User: The target is a DinB superfamily protein from Planctomycetota.

Target sequence: MVSADALLFSYRWGAETLQKLTADIADDKFAEQPIPGINHPAWLVGHVSLYNDVIAALLRGQAFDNPWDAPCGKNSQPLADRAAYGSKTAILDQFQSGYEDAAAVMAEAHAAAWEAPLAHPTWGKQFATVAPAVVYLATTHLGLHVGQLSGWRRAAGMPRV

Starting binder: SESDEKIILLMILQFIEFILIEIRRIAKEQLEENGGDDEDAKELIEKAEKLIFEVQKIINKMF

Predicted starting complex, target first:
Amino acid sequence: MVSADALLFSYRWGAETLQKLTADIADDKFAEQPIPGINHPAWLVGHVSLYNDVIAALLRGQAFDNPWDAPCGKNSQPLADRAAYGSKTAILDQFQSGYEDAAAVMAEAHAAAWEAPLAHPTWGKQFATVAPAVVYLATTHLGLHVGQLSGWRRAAGMPRV
Amino acid sequence: SESDEKIILLMILQFIEFILIEIRRIAKEQLEENGGDDEDAKELIEKAEKLIFEVQKIINKMF
Repeated sequence: MVSADALLFSYRWGAETLQKLTADIADDKFAEQPIPGINHPAWLVGHVSLYNDVIAALLRGQAFDNPWDAPCGKNSQPLADRAAYGSKTAILDQFQSGYEDAAAVMAEAHAAAWEAPLAHPTWGKQFATVAPAVVYLATTHLGLHVGQLSGWRRAAGMPRV
Repeated sequence: SESDEKIILLMILQFIEFILIEIRRIAKEQLEENGGDDEDAKELIEKAEKLIFEVQKIINKMF
């Protein structure tokens, strides 16, 4: 069993890295695509924000809608129009707020919440219980998209952070 | 298992994405060094950009 402290460390590291990678990106560049059609900062941060909310719902035993068709969901495409997205501050604040809520739930959740069956029609095929889904979303999924944010910076000619 | 194969595929796809971004960056530097007159560099940039887009689409669909 992975300790809550170890999982929270990894989740915090991903969230802090996201903040560091976006700190020097100008607001008017937050939807810039230096490569046509690629994921850009507004979409990437919006996308991982959806899954902070899924983490919290899973551990609270709450029903949730699959975020696939949400703005910045996996069925969406990143739009080149900057005006389609909120301000950089609003996007990052939404991510941070969802992260803080999910992290608090992860810190307080009892074993029964982690061990609960995941009966979702599609997600239940991949994850039998809540714990591996939360671990995946907080580590692998967040890390993948933080990596794409780093790739975007490199494509835009920005320095390493 | 099929779970393990999906994770390995995601790691491979992300690695490919980063390599293509680096190839594009190098090709853009070569094009700049040649004053914008390098048809091989232009073609490499274009192909890399298309592949980066397609790899990201595949990754997006997996999550």

Expert: All structures and outcomes here are computed predictions, plausible but unconfirmed by measurement.

User: The first trial is I59N+N60Y, in the binder's second helix. Ile59 packs against the target's Leu144, and Asn60 hydrogen-bonds to the target's Asn39. What happens?

Expert: The variant is predicted to bind worse, and the model cannot place it reliably. Polar asparagine may suit the leucine poorly, or tyrosine may be too bulky.

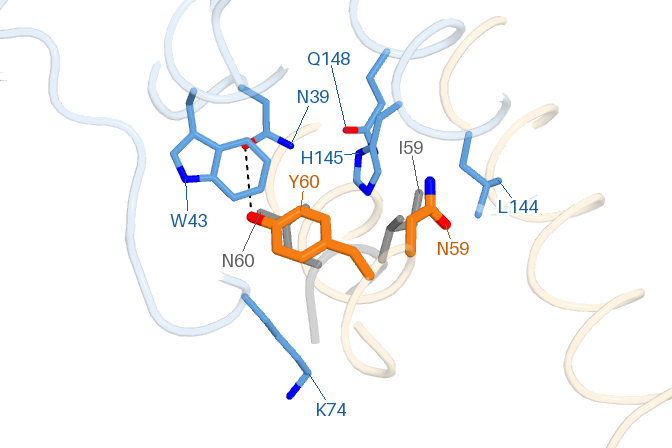
I59N+N60Y near target Asn39 and Leu144, with old side chains gray, new ones orange and target residues blue. These views use one predicted model apiece and draw its polar contacts as dashes; the text counts only contacts that most of the models share.

User: What about Q56I+F63Y? Gln56 touches target Ile38 and hydrogen-bonds to the Asn39 backbone; terminal Phe63 rests against target Tyr136, His141 and Leu144.

Expert: A weaker binder is expected, again with an uncertain position. Isoleucine cannot make glutamine's hydrogen bond, which may contribute.

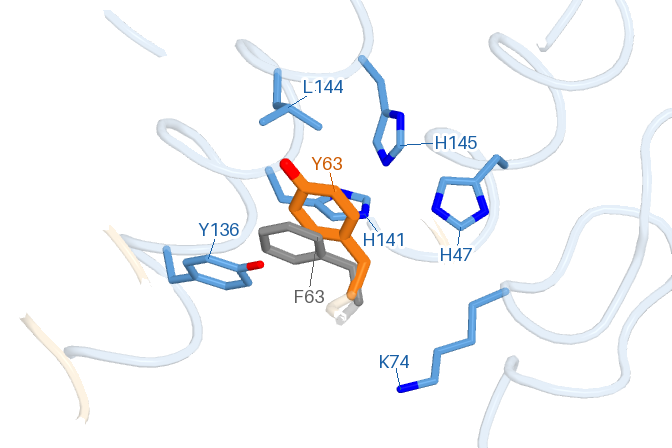
F63Y beside target Tyr136, His141 and Leu144.

User: In the first helix, Lys6 grazes target Gln126, while Arg24 touches target Ile35 and hydrogen-bonds to the Pro34 and Ala155 backbones. How does K6Q+R24K fare?

Expert: It is computed to be unfavorable, with no dependable placement. Lysine may bridge those backbones less well than arginine's broad tip.

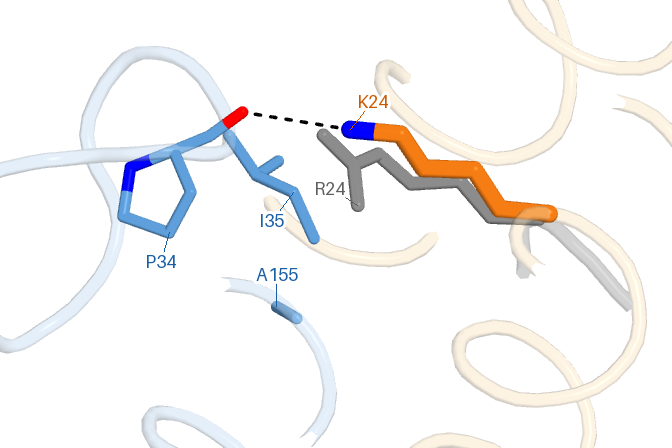
R24K near target Pro34, Ile35 and Ala155.

User: And Q14Y+E49F? Gln14 contacts target Leu144 and hydrogen-bonds to its backbone; Glu49 lies against target Ile35.

Expert: This is predicted to bind far worse. No clear binding arrangement emerges, so crowding by either ring is only a guess.

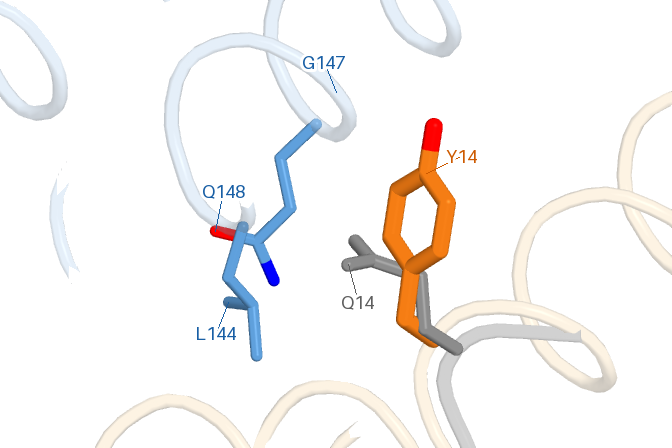
Q14Y near target Leu144, Gly147 and Gln148.

User: N60D+F63A alters the bond partner of target Asn39 and the ring against target Tyr136, His141 and Leu144. What follows?

Expert: A much stronger binder is expected, and it becomes the best design so far. Asp60 hydrogen-bonds to target Asn39 and Gln148, while Ala63 only brushes its neighbors. Binder Gln56 gains contacts with Asn39 and Gln148, and binder Leu10 reaches Leu144. Removing the ring may let the helix settle, though neither substitution is isolated.

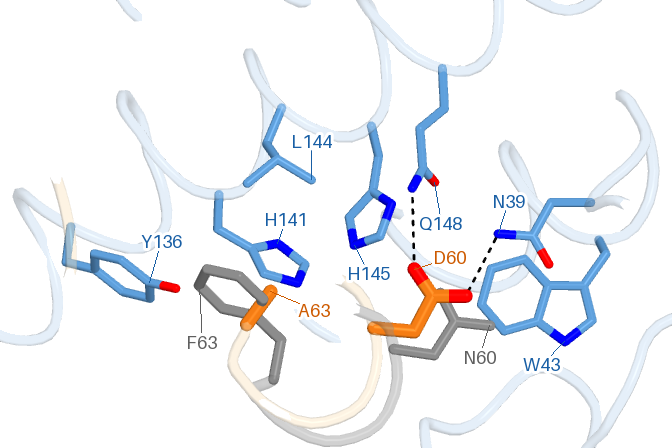
N60D+F63A near target Asn39, Tyr136, His141 and Gln148.

User: On that design, what does S3I+I59A do? Ser3 skims target Gln126, and Ile59 leans on target Leu144.

Expert: It is predicted to bind better, and both substitutions carry forward. Ile3 packs against target Phe127, a plausible hydrophobic gain, while Ala59 only grazes Leu144 and Gln148. Binder Lys6 and Gln14 gain target Tyr136 and Gly147, respectively, though binder Leu10 leaves Leu144.

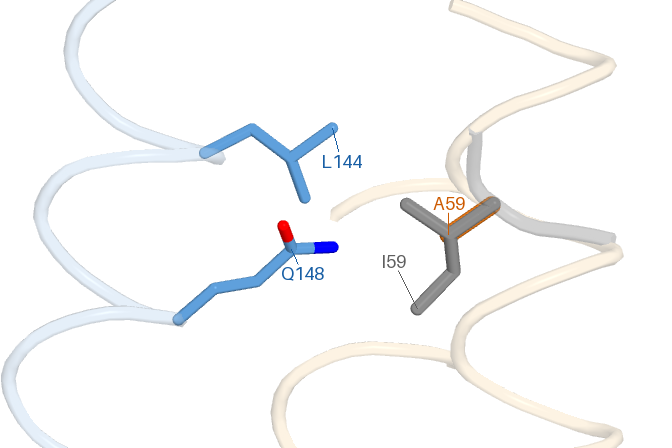
I59A beside target Leu144 and Gln148.

User: How about Q14H+A59G? Gln14 sits against target Leu144 and Gly147, and Ala59 lightly touches target Leu144 and Gln148.

Expert: The pair is computed to be unfavorable. His14 keeps only Gly147, Gly59 makes no lasting contact, and binder Ile3, Lys6 and Phe18 lose packing. Glycine may also loosen the helix.

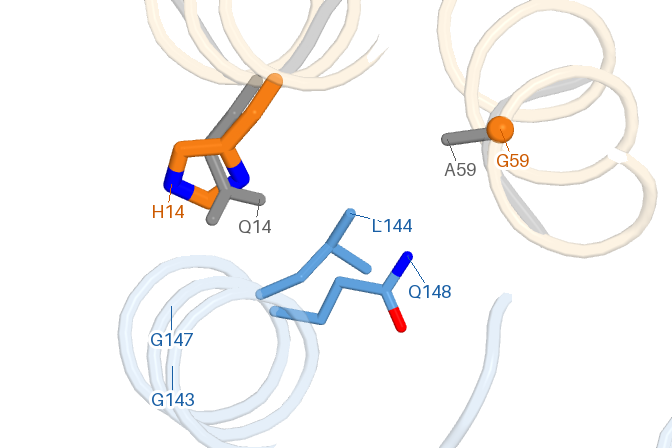
Q14H+A59G near target Leu144, Gly147 and Gln148.

User: Ile7 touches target Thr140, and Ile21 touches target Gly151 and Arg154. What comes of I7V+I21R?

Expert: The design is expected to be a far weaker binder, and its position is unresolved. Arg21 would plausibly bring bulk and positive charge too near Arg154.

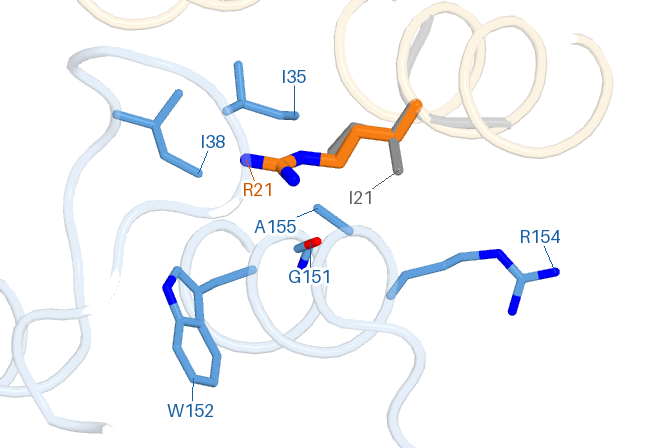
I21R near target Gly151 and Arg154, with the variant overlaid on the earlier design's pose.

User: And E17K+K57A? Glu17 just reaches target Gln148, while Lys57 hydrogen-bonds to target Gln77.

Expert: It is predicted to bind much worse, without a trustworthy placement. Reversing a charge and removing a hydrogen bond could both matter.

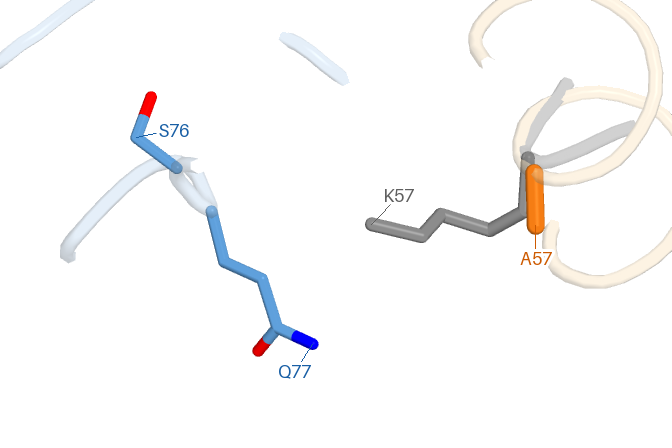
K57A near target Ser76 and Gln77.

User: Next is I7M+E17D+E22T. Ile7 meets target Thr140, Glu17 grazes target Gln148, and Glu22 forms a salt bridge with target Arg154.

Expert: Weaker binding is expected. Met7 keeps Thr140, Asp17 loses contact, and Thr22 hydrogen-bonds to Arg154. Giving up the charge pair is a likely cost.

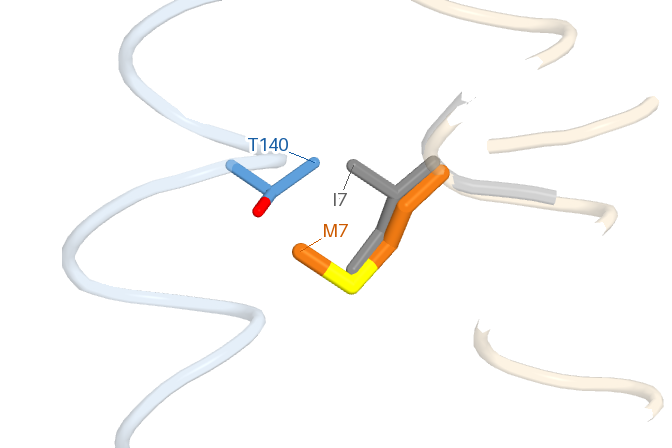
I7M beside target Thr140.

User: What of I3V+D60N? Ile3 rests on target Phe127, and Asp60 hydrogen-bonds to target Asn39 and Gln148.

Expert: This is computed to be unfavorable. Asn60 keeps those bonds, but Val3 falls short of Phe127. Lost packing is the visible explanation, though aspartate's charge may also count.

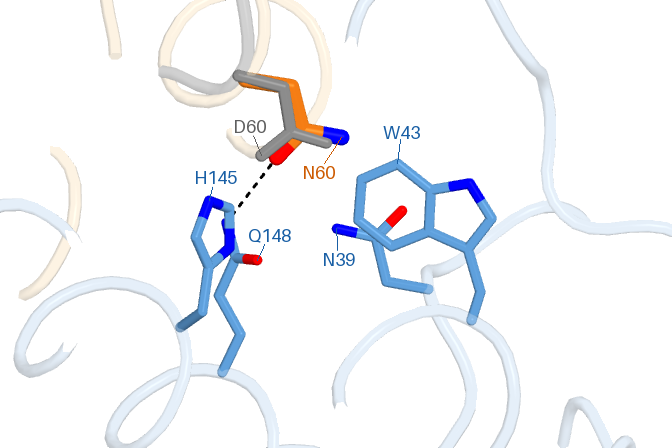
D60N near target Asn39 and Gln148.

User: Phe18 covers target Gly147 and Gly151, and Glu49 touches target Ile35 and Pro36. How does F18V+E49Y do?

Expert: It is predicted to bind far worse. Tyr49 retains its contacts, but Val18 loses touch, and binder Arg24 loses its bond to target Ala155. Glycines leave an exposed stretch of helix that a ring probably covers better than valine.

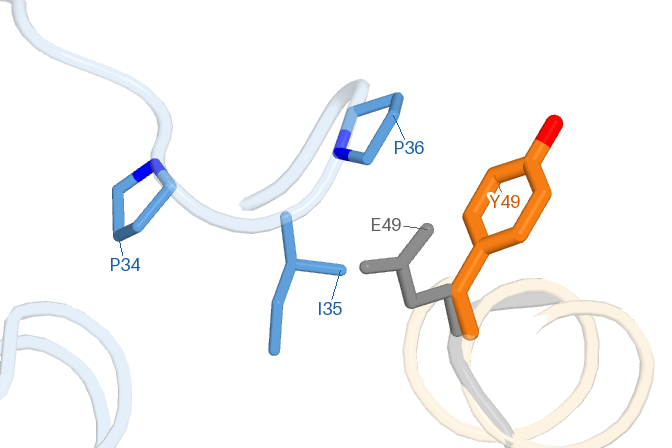
E49Y beside target Pro34, Ile35 and Pro36.

User: And E17Q+E49D+Q56V? Glu17 brushes target Gln148, and Glu49 meets target Ile35 and Pro36. Gln56 touches target Ile38, Asn39 and Gln148, hydrogen-bonding to Asn39.

Expert: A weaker binder is expected. Gln17 stays marginal and Asp49 keeps its contacts, but Val56 only grazes Asn39 and Gln148. The lost hydrogen bonds are a likely cause, consistent with the earlier Q56I variant.

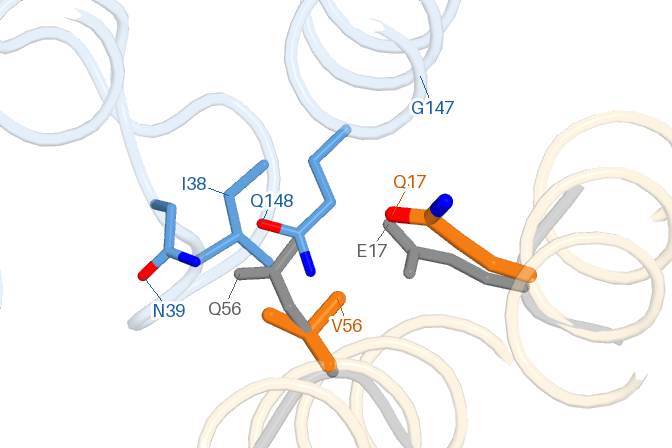
E17Q+Q56V near target Ile38, Asn39, Gly147 and Gln148.

User: What about Q14S+R24W? Gln14 contacts target Leu144 and Gly147; Arg24 touches target Ile35 and bonds to the Pro34 and Ala155 backbones.

Expert: Predicted binding is about unchanged, so neither is kept. Trp24 packs against Pro34, Ile35 and Ala155, while Ser14 scarcely reaches Leu144. A gain and a loss may cancel.

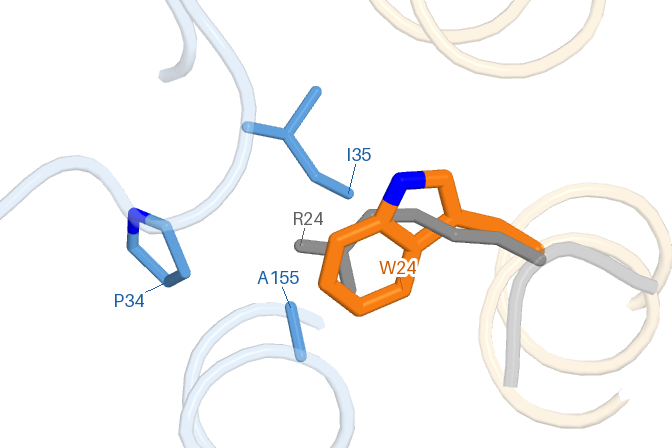
R24W near target Pro34, Ile35 and Ala155.

User: Then R24W+R25V+M62I? Arg24 has those same contacts, Arg25 lies near the like-charged target Arg154, and Met62 skims target Lys74.

Expert: The combination is computed to be favorable and becomes the best design so far. Trp24 again covers Pro34, Ile35 and Ala155. Val25 and binder Glu22 now pack against Arg154, while Ile62 remains peripheral. Nonpolar packing and reduced repulsion probably help, though their shares are unknown.

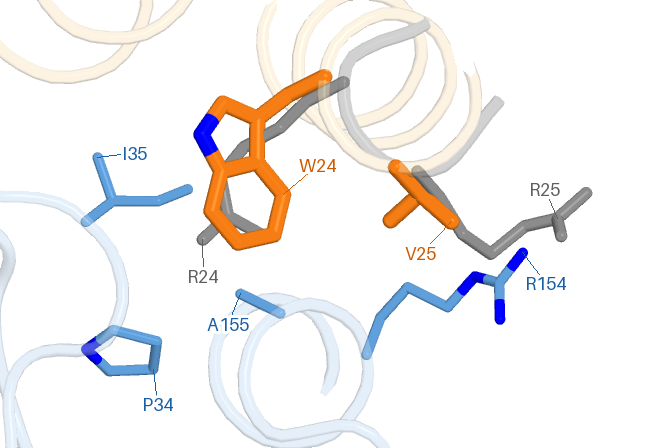
R24W+R25V near target Pro34, Ile35, Arg154 and Ala155.

User: How does Q14M+E22R+D60E compare? Gln14 touches target Gly147 and bonds to the Leu144 backbone, Glu22 pairs with target Arg154, and Asp60 bonds to target Asn39 and Gln148.

Expert: It is predicted to bind worse. Met14 keeps only Leu144 packing, Arg22 loses contact, and Glu60 shifts to target Trp43, His47 and Lys74. Binder Ile21 and Val25 also leave Arg154, perhaps because Arg22 repels it.

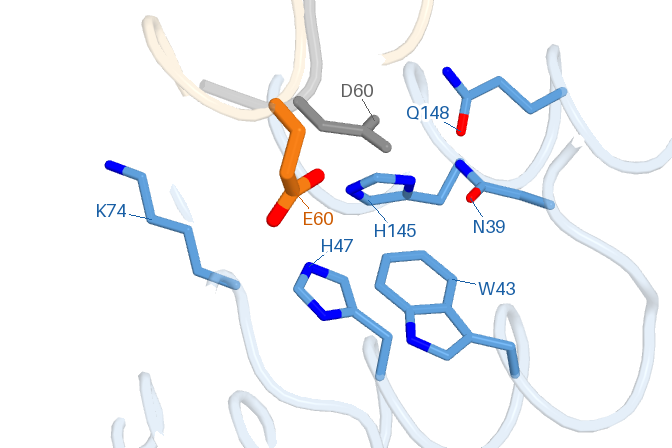
D60E near target Asn39, Trp43, His47 and Lys74.

User: Lys57 now hydrogen-bonds to target Asn39, and Ala59 grazes target Leu144. What does K57R+A59T bring?

Expert: Little change in binding is expected, and the pair is dropped. Arg57 adds a bond to the target's Gly37 backbone and Thr59 packs against Leu144. Binder Gln56 loses an Asn39 bond and its Gln148 packing, possibly offsetting those gains.

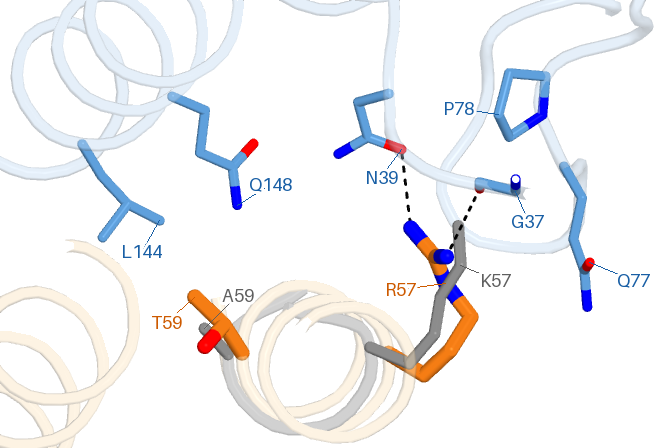
K57R+A59T near target Gly37, Asn39 and Leu144.

User: And I26K+E33A+K57R? Ile26 and Glu33 make no lasting target contact, while Lys57 bonds to target Asn39.

Expert: The computed effect is roughly neutral, so these are not retained. Lys26 and Ala33 stay off the interface. Arg57 again adds Gly37, but binder Gln14 loses its bond to target Leu144, perhaps balancing it.

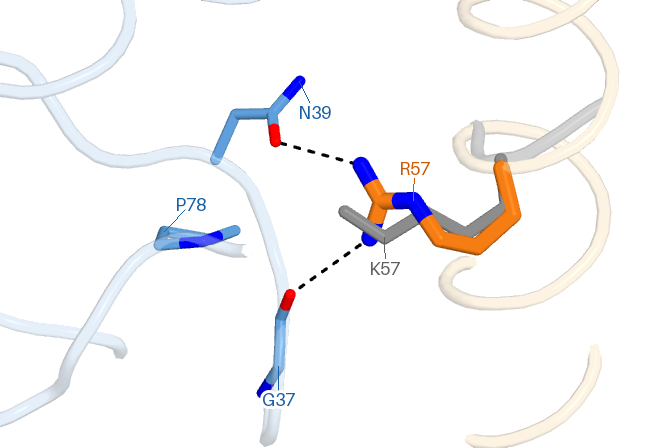
K57R near target Gly37, Asn39 and Pro78.

User: Which design is best overall?

Expert: The one carrying S3I+R24W+R25V+I59A+N60D+M62I+F63A. It is predicted to bind far better than the start, with a confidently modelled interface.

Final sequence: SEIDEKIILLMILQFIEFILIEIWVIAKEQLEENGGDDEDAKELIEKAEKLIFEVQKIADKIA

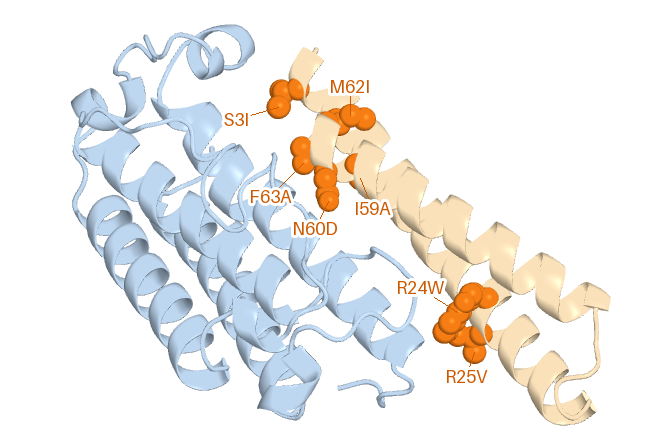
The final complex, with target pale blue, binder pale orange and side chains that differ from the start as orange spheres.

User: What does this target want from a binder?

Expert: Every trial combines substitutions, so single-position preferences are inferences. On the binder's first helix, the predictions favor hydrophobic packing: Ile3 on target Phe127, Ile7 on Thr140, Phe18 on Gly147, Ile21 on Gly151 and Arg154, and Trp24 on Pro34, Ile35 and Ala155. They also favor acidic Glu22 and nonpolar Val25 beside target Arg154, and Gln14 at the target's Leu144 backbone.

On the second helix, they favor hydrogen bonding from Gln56, Lys57 and Asp60 to target Asn39, with Asp60 also reaching Gln148. Binder Glu49, Ile52 and Phe53 line the target's loop from Ile35 to Gly37. Small side chains suit binder positions 59 and 63.

The predictions discourage positive charge near target Arg154. They also weigh against rings at binder positions 14 and 49, valine at 3 or 18, nonpolar residues at 56, glycine at 59 and replacing Glu17.